# An antibody Fv against ribosomal protein bL12

An arginine on a helix of the large ribosomal subunit protein bL12, from Solidesulfovibrio magneticus, marks the site for this antibody Fv. Beside it, a glycine-containing loop exposes its backbone. All structures here are computed, and every binding outcome is a prediction drawn from a modeled interface, not a measurement.

Target sequence: MSEITKEQVVDFIANMTVLELSQFIKELEEKFGVSAAAPAMGMMMAAPAAGEAAPAEEEKTEFDVILTNAGGNKIAVIKVVRALTGLGLKEAKAKVDELPSSIKEAVSKAEAEDAKKQLEESGATCEIK

Starting design: VH: QVQLQESGPGLVKPSETLSLTCTVSGFSVRHYNLHWVRQAPGKGLEWLGVIDIHRKTYYNTPFTSRLTISVDTSKNQFSLKLSSVTAADTAVYYCARQYNLYLDHWGQGTLVTVSS VL: EIVLTQSPDFQSVTPKEKVTITCRASQSIDDDLHWYQQKPDQSPKLLIKHASTLASGIPSRFSGSGSGTDFTLTINSLEAEDAATYYCQQSLEWPLTFGQGTKLEIK

Predicted structure:
Amino acid sequence: MSEITKEQVVDFIANMTVLELSQFIKELEEKFGVSAAAPAMGMMMAAPAAGEAAPAEEEKTEFDVILTNAGGNKIAVIKVVRALTGLGLKEAKAKVDELPSSIKEAVSKAEAEDAKKQLEESGATCEIK
Amino acid sequence: QVQLQESGPGLVKPSETLSLTCTVSGFSVRHYNLHWVRQAPGKGLEWLGVIDIHRKTYYNTPFTSRLTISVDTSKNQFSLKLSSVTAADTAVYYCARQYNLYLDHWGQGTLVTVSS
Amino acid sequence: EIVLTQSPDFQSVTPKEKVTITCRASQSIDDDLHWYQQKPDQSPKLLIKHASTLASGIPSRFSGSGSGTDFTLTINSLEAEDAATYYCQQSLEWPLTFGQGTKLEIK
């Protein structure tokens, strides 16, 4: 068996059906011990964008919301923190008193921005990381 | 669709550990506060505890030495362990999801009987 | 711990009548009170959130009112399917606590 060239691999892939390609990708994931769940979902969701350039960066899909300053109305901030976290009053007060503190962890961008908006409307300052 | 389902042994011997698993679908256990509530036959609802979105646990006072709530994000499950059980621990056990400040979705419940 | 006391413990009622169930908190809990309905052999179902806001899909014959320590659940025109046990629950502090329940039966 002679060496397989890059062009032969491209031709092989180009002649695959969508179903065959999907199965081949699964086999490669298993062989190389990688998960396509997050990066492939990002690549499939953003595949046209990633295909346009080198895959040098991946979009962040999970975000933390960090409360950094309570502002002038701690009571209003505590109420928002309770709504966002489901914490009891003592625990929510601790989140507001012991800054910086995590309010949301590993959430979608939309959820993080909504939480930030609510916290800022109560007079607090927060960051999305 | 949001669903929760309790599973585990229906019969547990006194002094042993009661172990239940709640399997969920339609949401990620990472993003919600997750509760256990029980109801002894013919009695009212008793809150056992919660694991919050920061993976911190809070237990009702009578259970602080016996209760463990944990989460397995890879299986999308959370669990209850209650050690040193007696007949007083016979109840229907519910898992529940918290949204905002209320329990918006509940499992079907599973009866656990503590008997010799 | 915040104790919730419901009244009555039990009530036998006629269809189409108005039913009132009360829940009294041992301390002020603002509007951090929620109501659940539990039909026989079923899990609890969220009925009213934040004292007065109906949960999604709940018929408008149900309403809630109150703040502070005194809360009321009202069923304006009772239907046979409303035969159930009703629980109030406070969310101001952990541990979460429930009222002892109010059982409604149909005459």

H: and L: mark the binder's heavy and light chains, and unprefixed residues belong to the target. Numbering is sequential along each chain. Each step modifies the parent, the best design so far.

## The Arg82 helix and the Thr85–Ile103 surface

With H:Asn100→Ser in place, the binder probably underperforms the starting design in predicted binding. Both residues, in CDR-H3, only graze Arg82, Ala83 and Gly86. Elsewhere, contacts with Asn15 appear, but hydrogen bonds to the Ala106 and Ser102 backbones disappear, which may outweigh them. The parent stands.

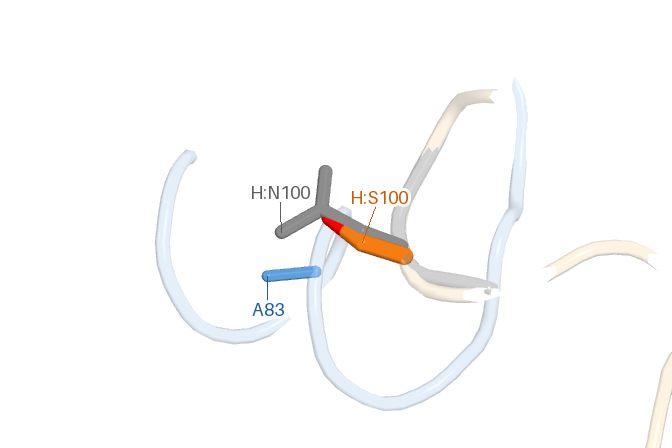
H:Asn100→Ser near Ala83, with the old binder overlaid on the new pose, the old side chain gray, the new one orange and the target blue. Each close-up shows one of several predicted models, with close polar atoms joined by dashes; the text goes by what most predictions agree on, which may be fewer bonds.

Relative to the parent, H:His54→Phe + H:Arg55→Gly + H:Asn100→Ser + L:Leu96→Trp gives a better predicted binder. In CDR-H2, H:Phe54 gives up histidine's hydrogen bond to the Ser102 backbone, still lies against Ser102, Ile103 and Glu105, and adds Thr85, Leu87 and Lys95. Positions H:55 and L:96 make no steady contact before or after, and H:100 stays peripheral. As the pose shifts, H:Asn33 gains a hydrogen bond to the Gly86 backbone and L:Trp94 loosens from Leu87 and Glu91. The nonpolar ring plausibly helps, but this step cannot apportion credit. All four changes carry forward.

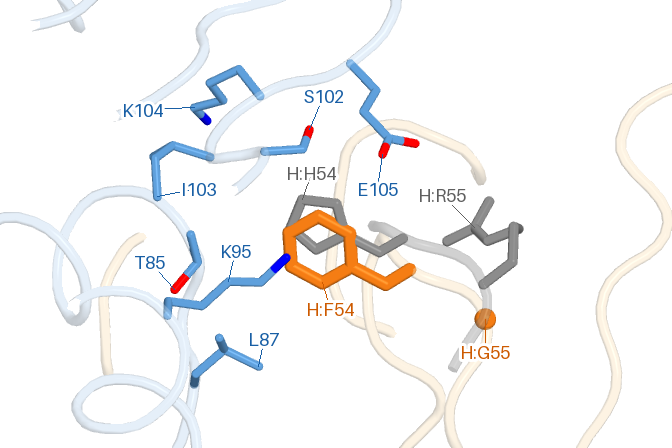
H:His54→Phe + H:Arg55→Gly beside Thr85, Leu87, Lys95 and Ser102 through Glu105.

## The light-chain side and Glu91

In the L:Asp32→Tyr variant, the modeled interaction is weakened. A salt bridge from CDR-L1 to Arg82 becomes simple packing, and L:Leu92 loses its backbone hydrogen bond and packing with Leu89. A neutral ring seems a poor substitute for a carboxylate beside arginine, and aspartate stays.

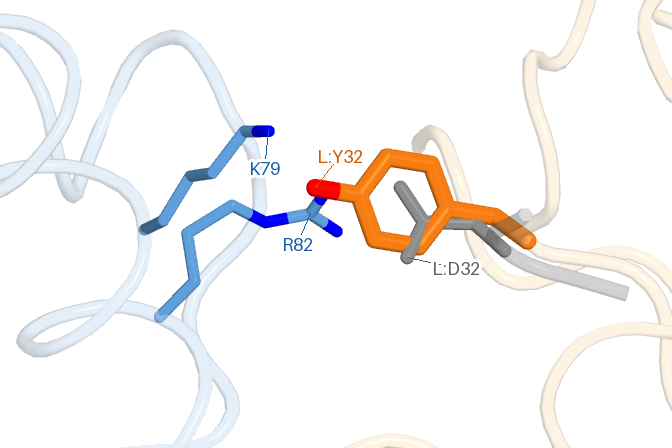
L:Asp32→Tyr beside Lys79 and Arg82.

For predicted binding, H:Tyr58→His is beneficial and enters the parent. Tyrosine rests against Glu91, whereas the smaller histidine hardly reaches it, so the contacts at this CDR-H2 position do not explain the gain.

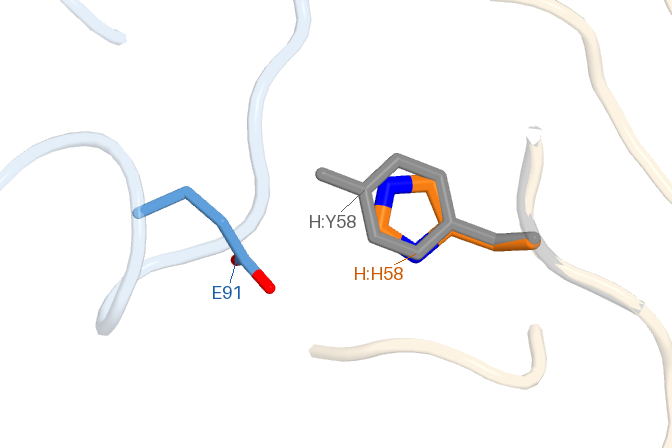
H:Tyr58→His near Glu91, with the old binder overlaid on the new pose.

With L:Ser52→Thr in place, the binder is expected to roughly match the parent. Neither residue engages the target from CDR-L2. Elsewhere, H:Tyr99 picks up Ala14 and Asn15 while H:His31 leaves Val107. The change is dropped.

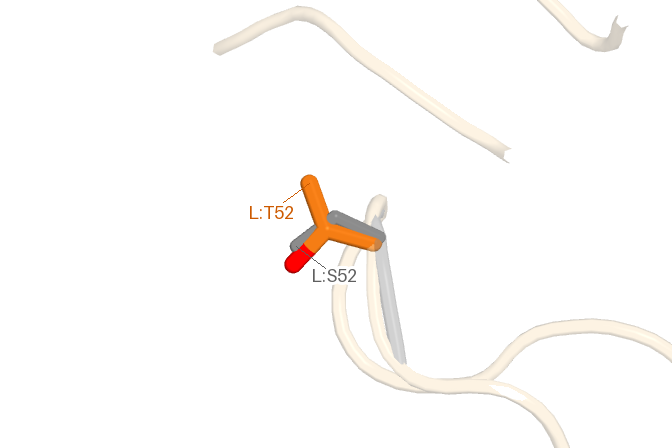
L:Ser52→Thr in overlay, with no target residue close enough to draw.

## CDR-H3 and the Glu62 edge

Relative to the parent, H:Ser100→Glu improves predicted binding and is retained. Like serine, glutamate only brushes Arg82, Ala83 and Gly86. A larger polar side chain may suit this edge, although no new contact accounts for the result.

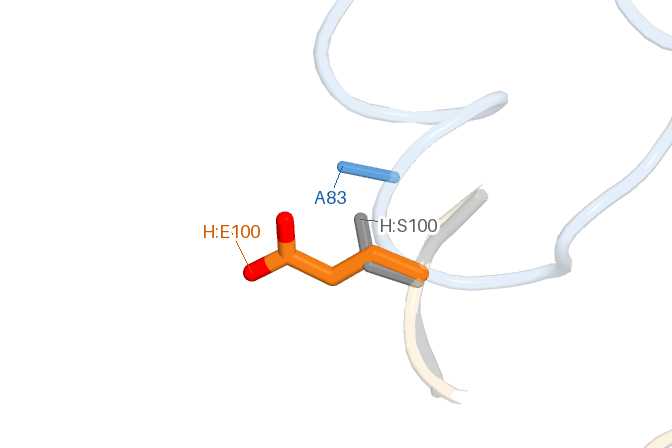
H:Ser100→Glu in overlay near Ala83.

In the H:Arg30→Asn variant, the computed interaction is slightly weakened. Arginine in CDR-H1 forms a salt bridge with Glu62, while the shorter, neutral asparagine finds no steady partner. Gains between H:Asn33 and Gly86 and between H:His58 and Glu91 may soften the loss. Arginine stays.

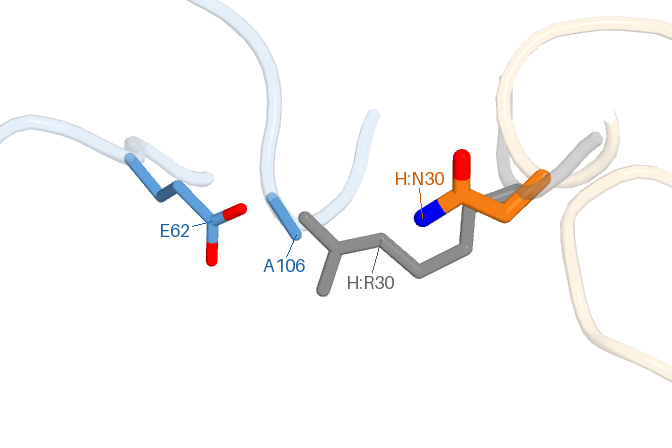
H:Arg30→Asn beside Glu62 and Ala106.

For modeled binding, H:Leu103→Ile is slightly beneficial and carries forward. Neither isomer makes steady contact from CDR-H3, but H:Asp52 now packs against Leu87 and H:His58 against Glu91, suggesting an indirect effect on how the loops sit.

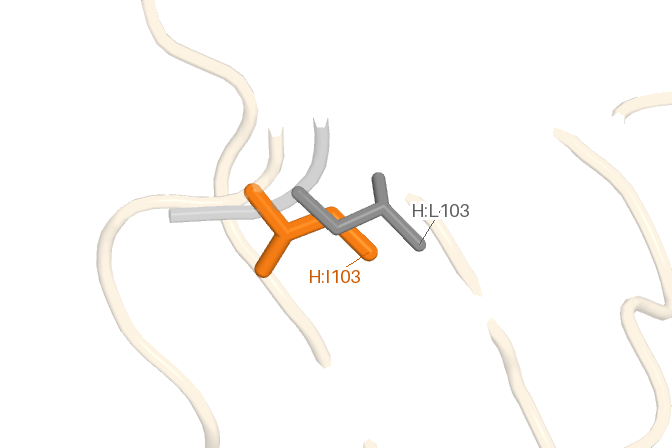
H:Leu103→Ile, with no target residue close enough to draw.

## Around the Gly86 loop

With L:Ser91→Gln in place, the binder is predicted to underperform the parent. Serine in CDR-L3 hydrogen-bonds to Arg82 through its backbone, and glutamine substitutes a side-chain bond. H:Phe54 loses Leu87, while heavy-chain contacts with Phe12 and Asn15 appear. The longer side chain may disturb the fit around Arg82, and serine is kept.

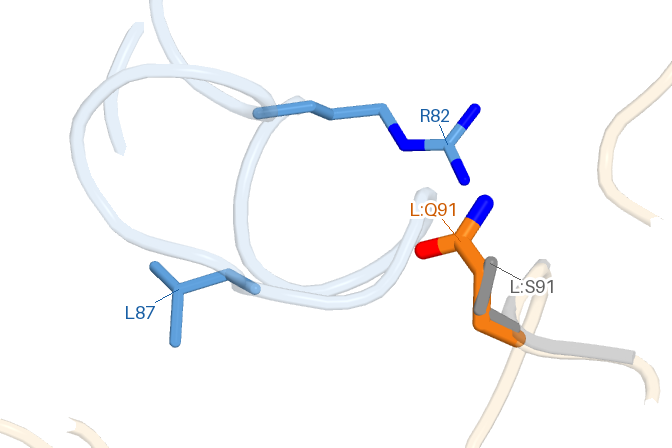
L:Ser91→Gln beside Arg82 and Leu87.

Relative to the parent, H:Arg30→Lys + H:His31→Lys + H:His58→Tyr + L:Trp94→Phe yields about equivalent predicted binding. H:Lys30 keeps the Glu62 salt bridge, and H:Lys31 trades a hydrogen bond to the Ala106 backbone for a bridge to Glu111. H:Tyr58 still meets Glu91, and L:94 still only skims the loop. The pose shifts, bringing H:Tyr32 to Thr17, Val18 and Leu19 but parting H:Ile53 from Thr85 and H:Phe54 from Leu87. Gains and losses may cancel, and none of the changes is adopted.

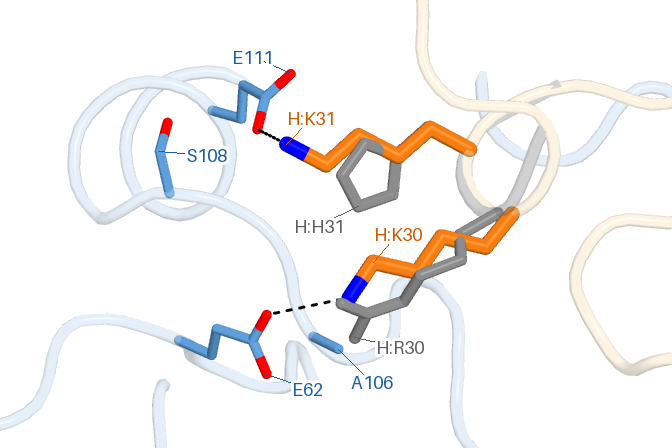
H:Arg30→Lys + H:His31→Lys in overlay near Glu62, Ala106, Ser108 and Glu111.

In the H:Asn33→Gln + H:Phe54→Thr + H:His58→Tyr + L:Trp94→Leu variant, the predicted interaction is greatly weakened. No reliable pose emerges, so the new contacts are unknown. In the parent, H:Asn33 bonds to the Thr85 and Gly86 backbones and H:Phe54 covers a broad patch. Lengthening one and shrinking the other could undo both, but these effects cannot be separated from those at H:58 and L:94. The set is discarded.

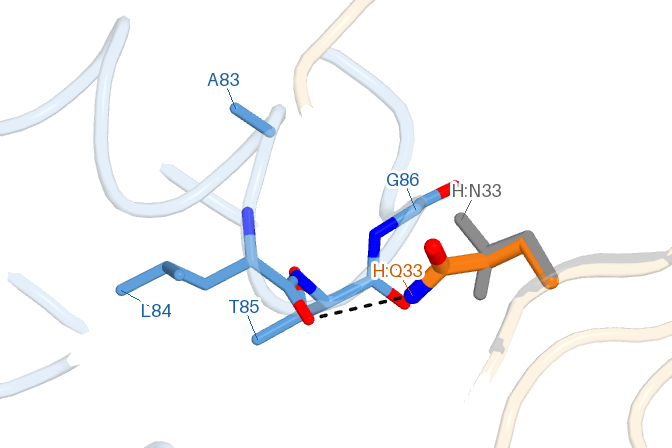
H:Asn33→Gln in overlay near Ala83, Leu84, Thr85 and Gly86.

For predicted binding, H:Tyr99→His is essentially inconsequential. Neither ring holds a lasting target contact from this CDR-H3 position, and tyrosine remains.

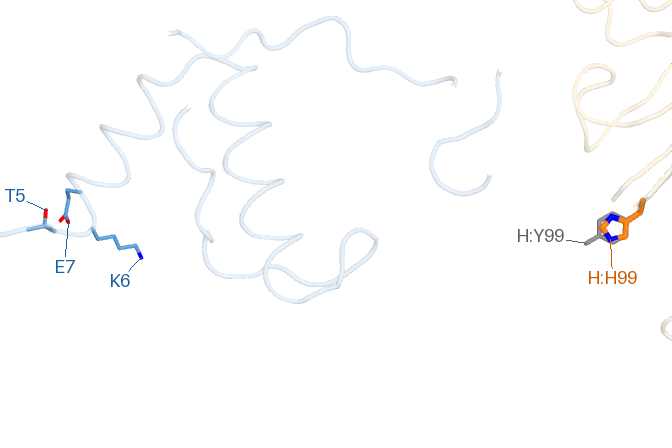
H:Tyr99→His with Thr5, Lys6 and Glu7.

With H:Asn33→Arg in place, the binder falls far below the parent in computed binding, and its placement becomes uncertain. Asparagine's compact amide in CDR-H1 suits the backbone of Thr85 and Gly86, where a long, charged arginine probably has too little room. Asparagine is retained.

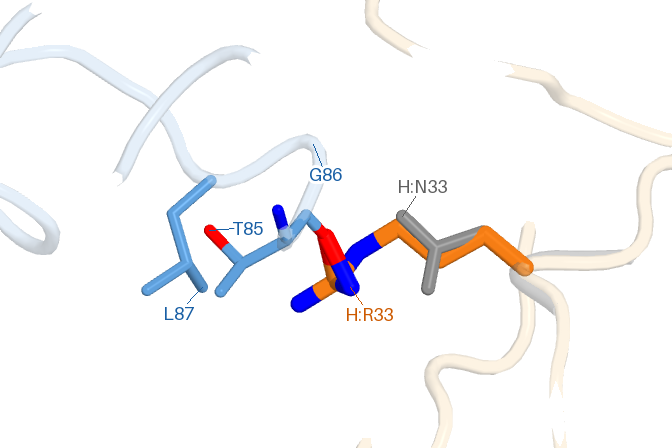
H:Asn33→Arg in overlay near Thr85, Gly86 and Leu87.

## Heavy-chain contacts from Ala83 to the strands

Relative to the parent, H:Glu100→Asn makes a roughly equivalent binder in the model. Asparagine settles against Ala83, which glutamate only grazes, and H:His31 gains packing with Ala106 and Val107. Glutamate stays, but its earlier advantage over serine seems not to require a negative charge.

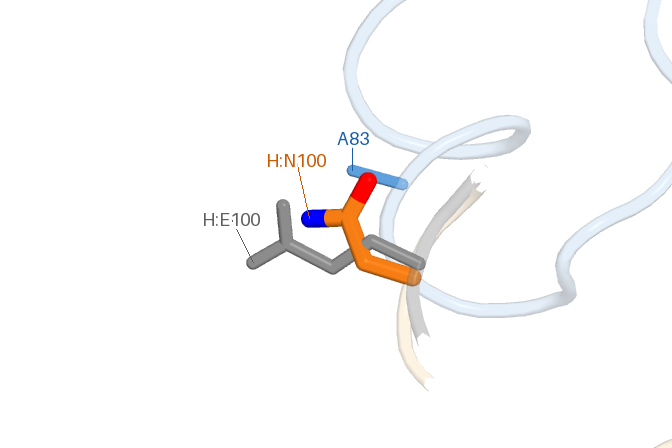
H:Glu100→Asn beside Ala83.

In the H:Phe54→His variant, the predicted interaction is greatly weakened, and the model finds no dependable pose. This reversal isolates one of the changes adopted together earlier. Phenylalanine, which is kept, probably suits Leu87, Ile103 and the nonpolar parts of Thr85 and Lys95 better than the smaller, more polar imidazole does.

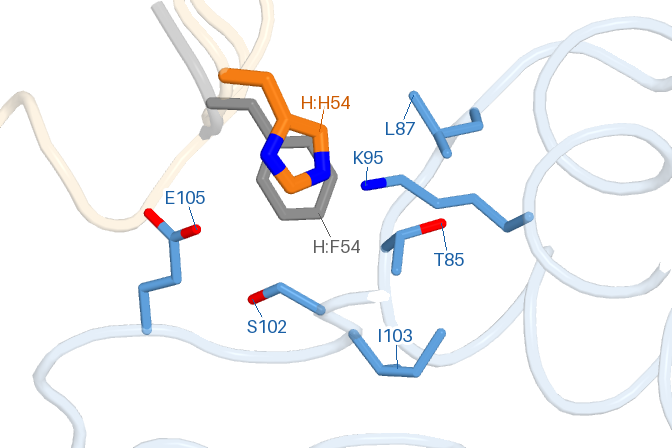
H:Phe54→His among Thr85, Leu87, Lys95, Ser102, Ile103 and Glu105.

For modeled binding, H:Arg30→Lys makes little difference and is not adopted. Lysine preserves the Glu62 salt bridge, and H:His31 gains contact with Val107. Given the slight loss with asparagine, either positive side chain appears to serve.

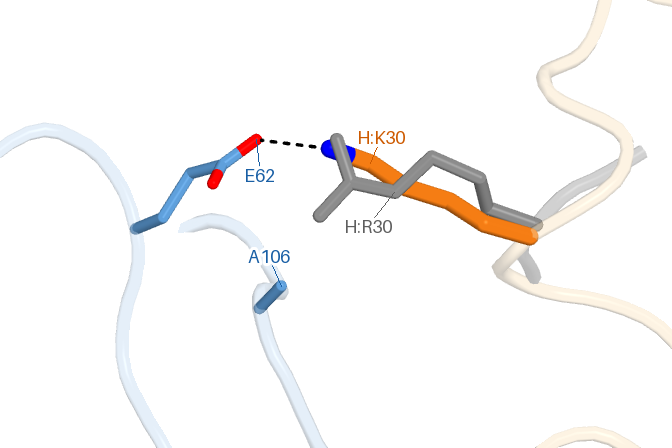
H:Arg30→Lys beside Glu62 and Ala106.

## Arg82, Leu89 and the neighboring loops

With H:His31→Leu + H:Leu101→Gln + L:Asp32→Asn + L:Leu92→Trp in place, the binder underperforms the parent in predicted binding. H:Gln101 adds hydrogen bonds to Arg82, Gly86 and Leu87, while H:Leu31 exchanges the Ala106 bond for packing against Leu19. Other heavy-chain residues reach Asn15 and Glu20. However, L:Asn32 reduces the Arg82 salt bridge to a hydrogen bond, and L:Trp92 still touches Leu89 but loses the backbone bonds to it and Arg82. These light-chain losses may dominate, though no change is isolated. The parent stands.

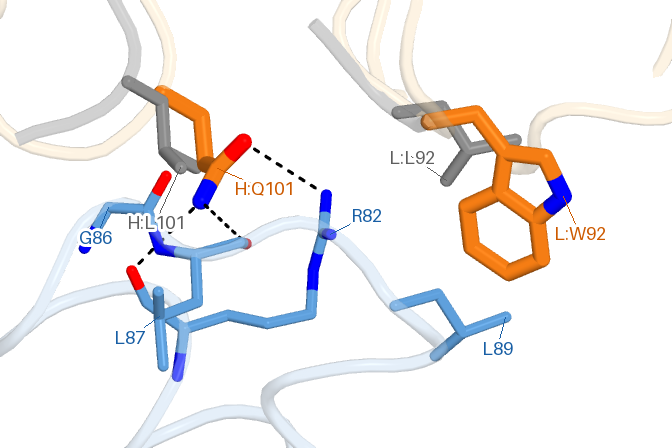
H:Leu101→Gln + L:Leu92→Trp beside Arg82, Gly86, Leu87 and Leu89.

Relative to the parent, H:Tyr102→Asn leaves expected binding about the same. Neither CDR-H3 residue steadily engages the target, and added packing of H:His31 against Ala106 and Val107 brings no clear benefit. Tyrosine stays.

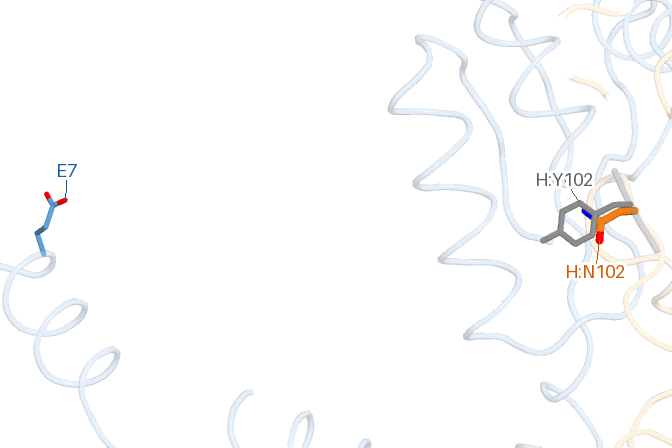
H:Tyr102→Asn with Glu7.

## The whole interface

The best design carries H:His54→Phe + H:Arg55→Gly + H:Tyr58→His + H:Asn100→Glu + H:Leu103→Ile + L:Leu96→Trp. It is predicted to bind far better than the starting design, with a confidently modeled interface.

Final design: VH: QVQLQESGPGLVKPSETLSLTCTVSGFSVRHYNLHWVRQAPGKGLEWLGVIDIFGKTHYNTPFTSRLTISVDTSKNQFSLKLSSVTAADTAVYYCARQYELYIDHWGQGTLVTVSS VL: EIVLTQSPDFQSVTPKEKVTITCRASQSIDDDLHWYQQKPDQSPKLLIKHASTLASGIPSRFSGSGSGTDFTLTINSLEAEDAATYYCQQSLEWPWTFGQGTKLEIK

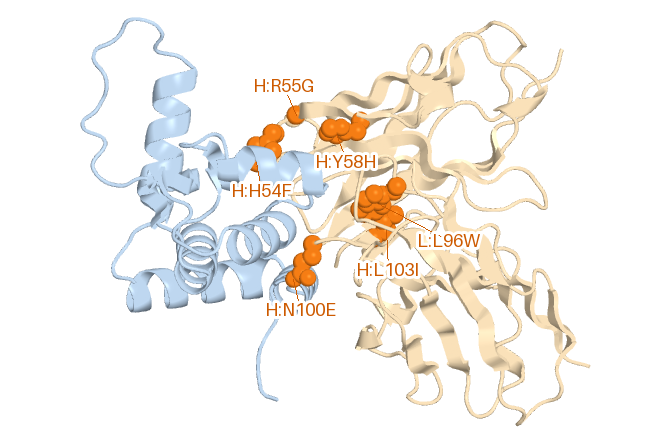
The final complex, with the target pale blue, the binder pale orange and side chains that differ from the start as orange spheres.

The predictions favor a nonpolar aromatic ring at H:54, spanning Thr85, Leu87, Lys95 and the strand around Ile103, and a compact asparagine at H:33 against the Thr85–Gly86 backbone. Around Arg82, they favor a carboxylate at L:32, with L:Ser91 and L:Leu92 supplying backbone hydrogen bonds. A positive residue at H:30 opposite Glu62 adds a little. Histidine at H:58, glutamate or asparagine at H:100 and, slightly, isoleucine at H:103 are also preferred, for less evident reasons.

The predictions disfavor arginine at H:33, histidine at H:54, glutamine at L:91 and loss of the charge facing Arg82. Extra contacts with the target's N-terminal region accompany no predicted gain, so they are a poor trade for contacts at the central site.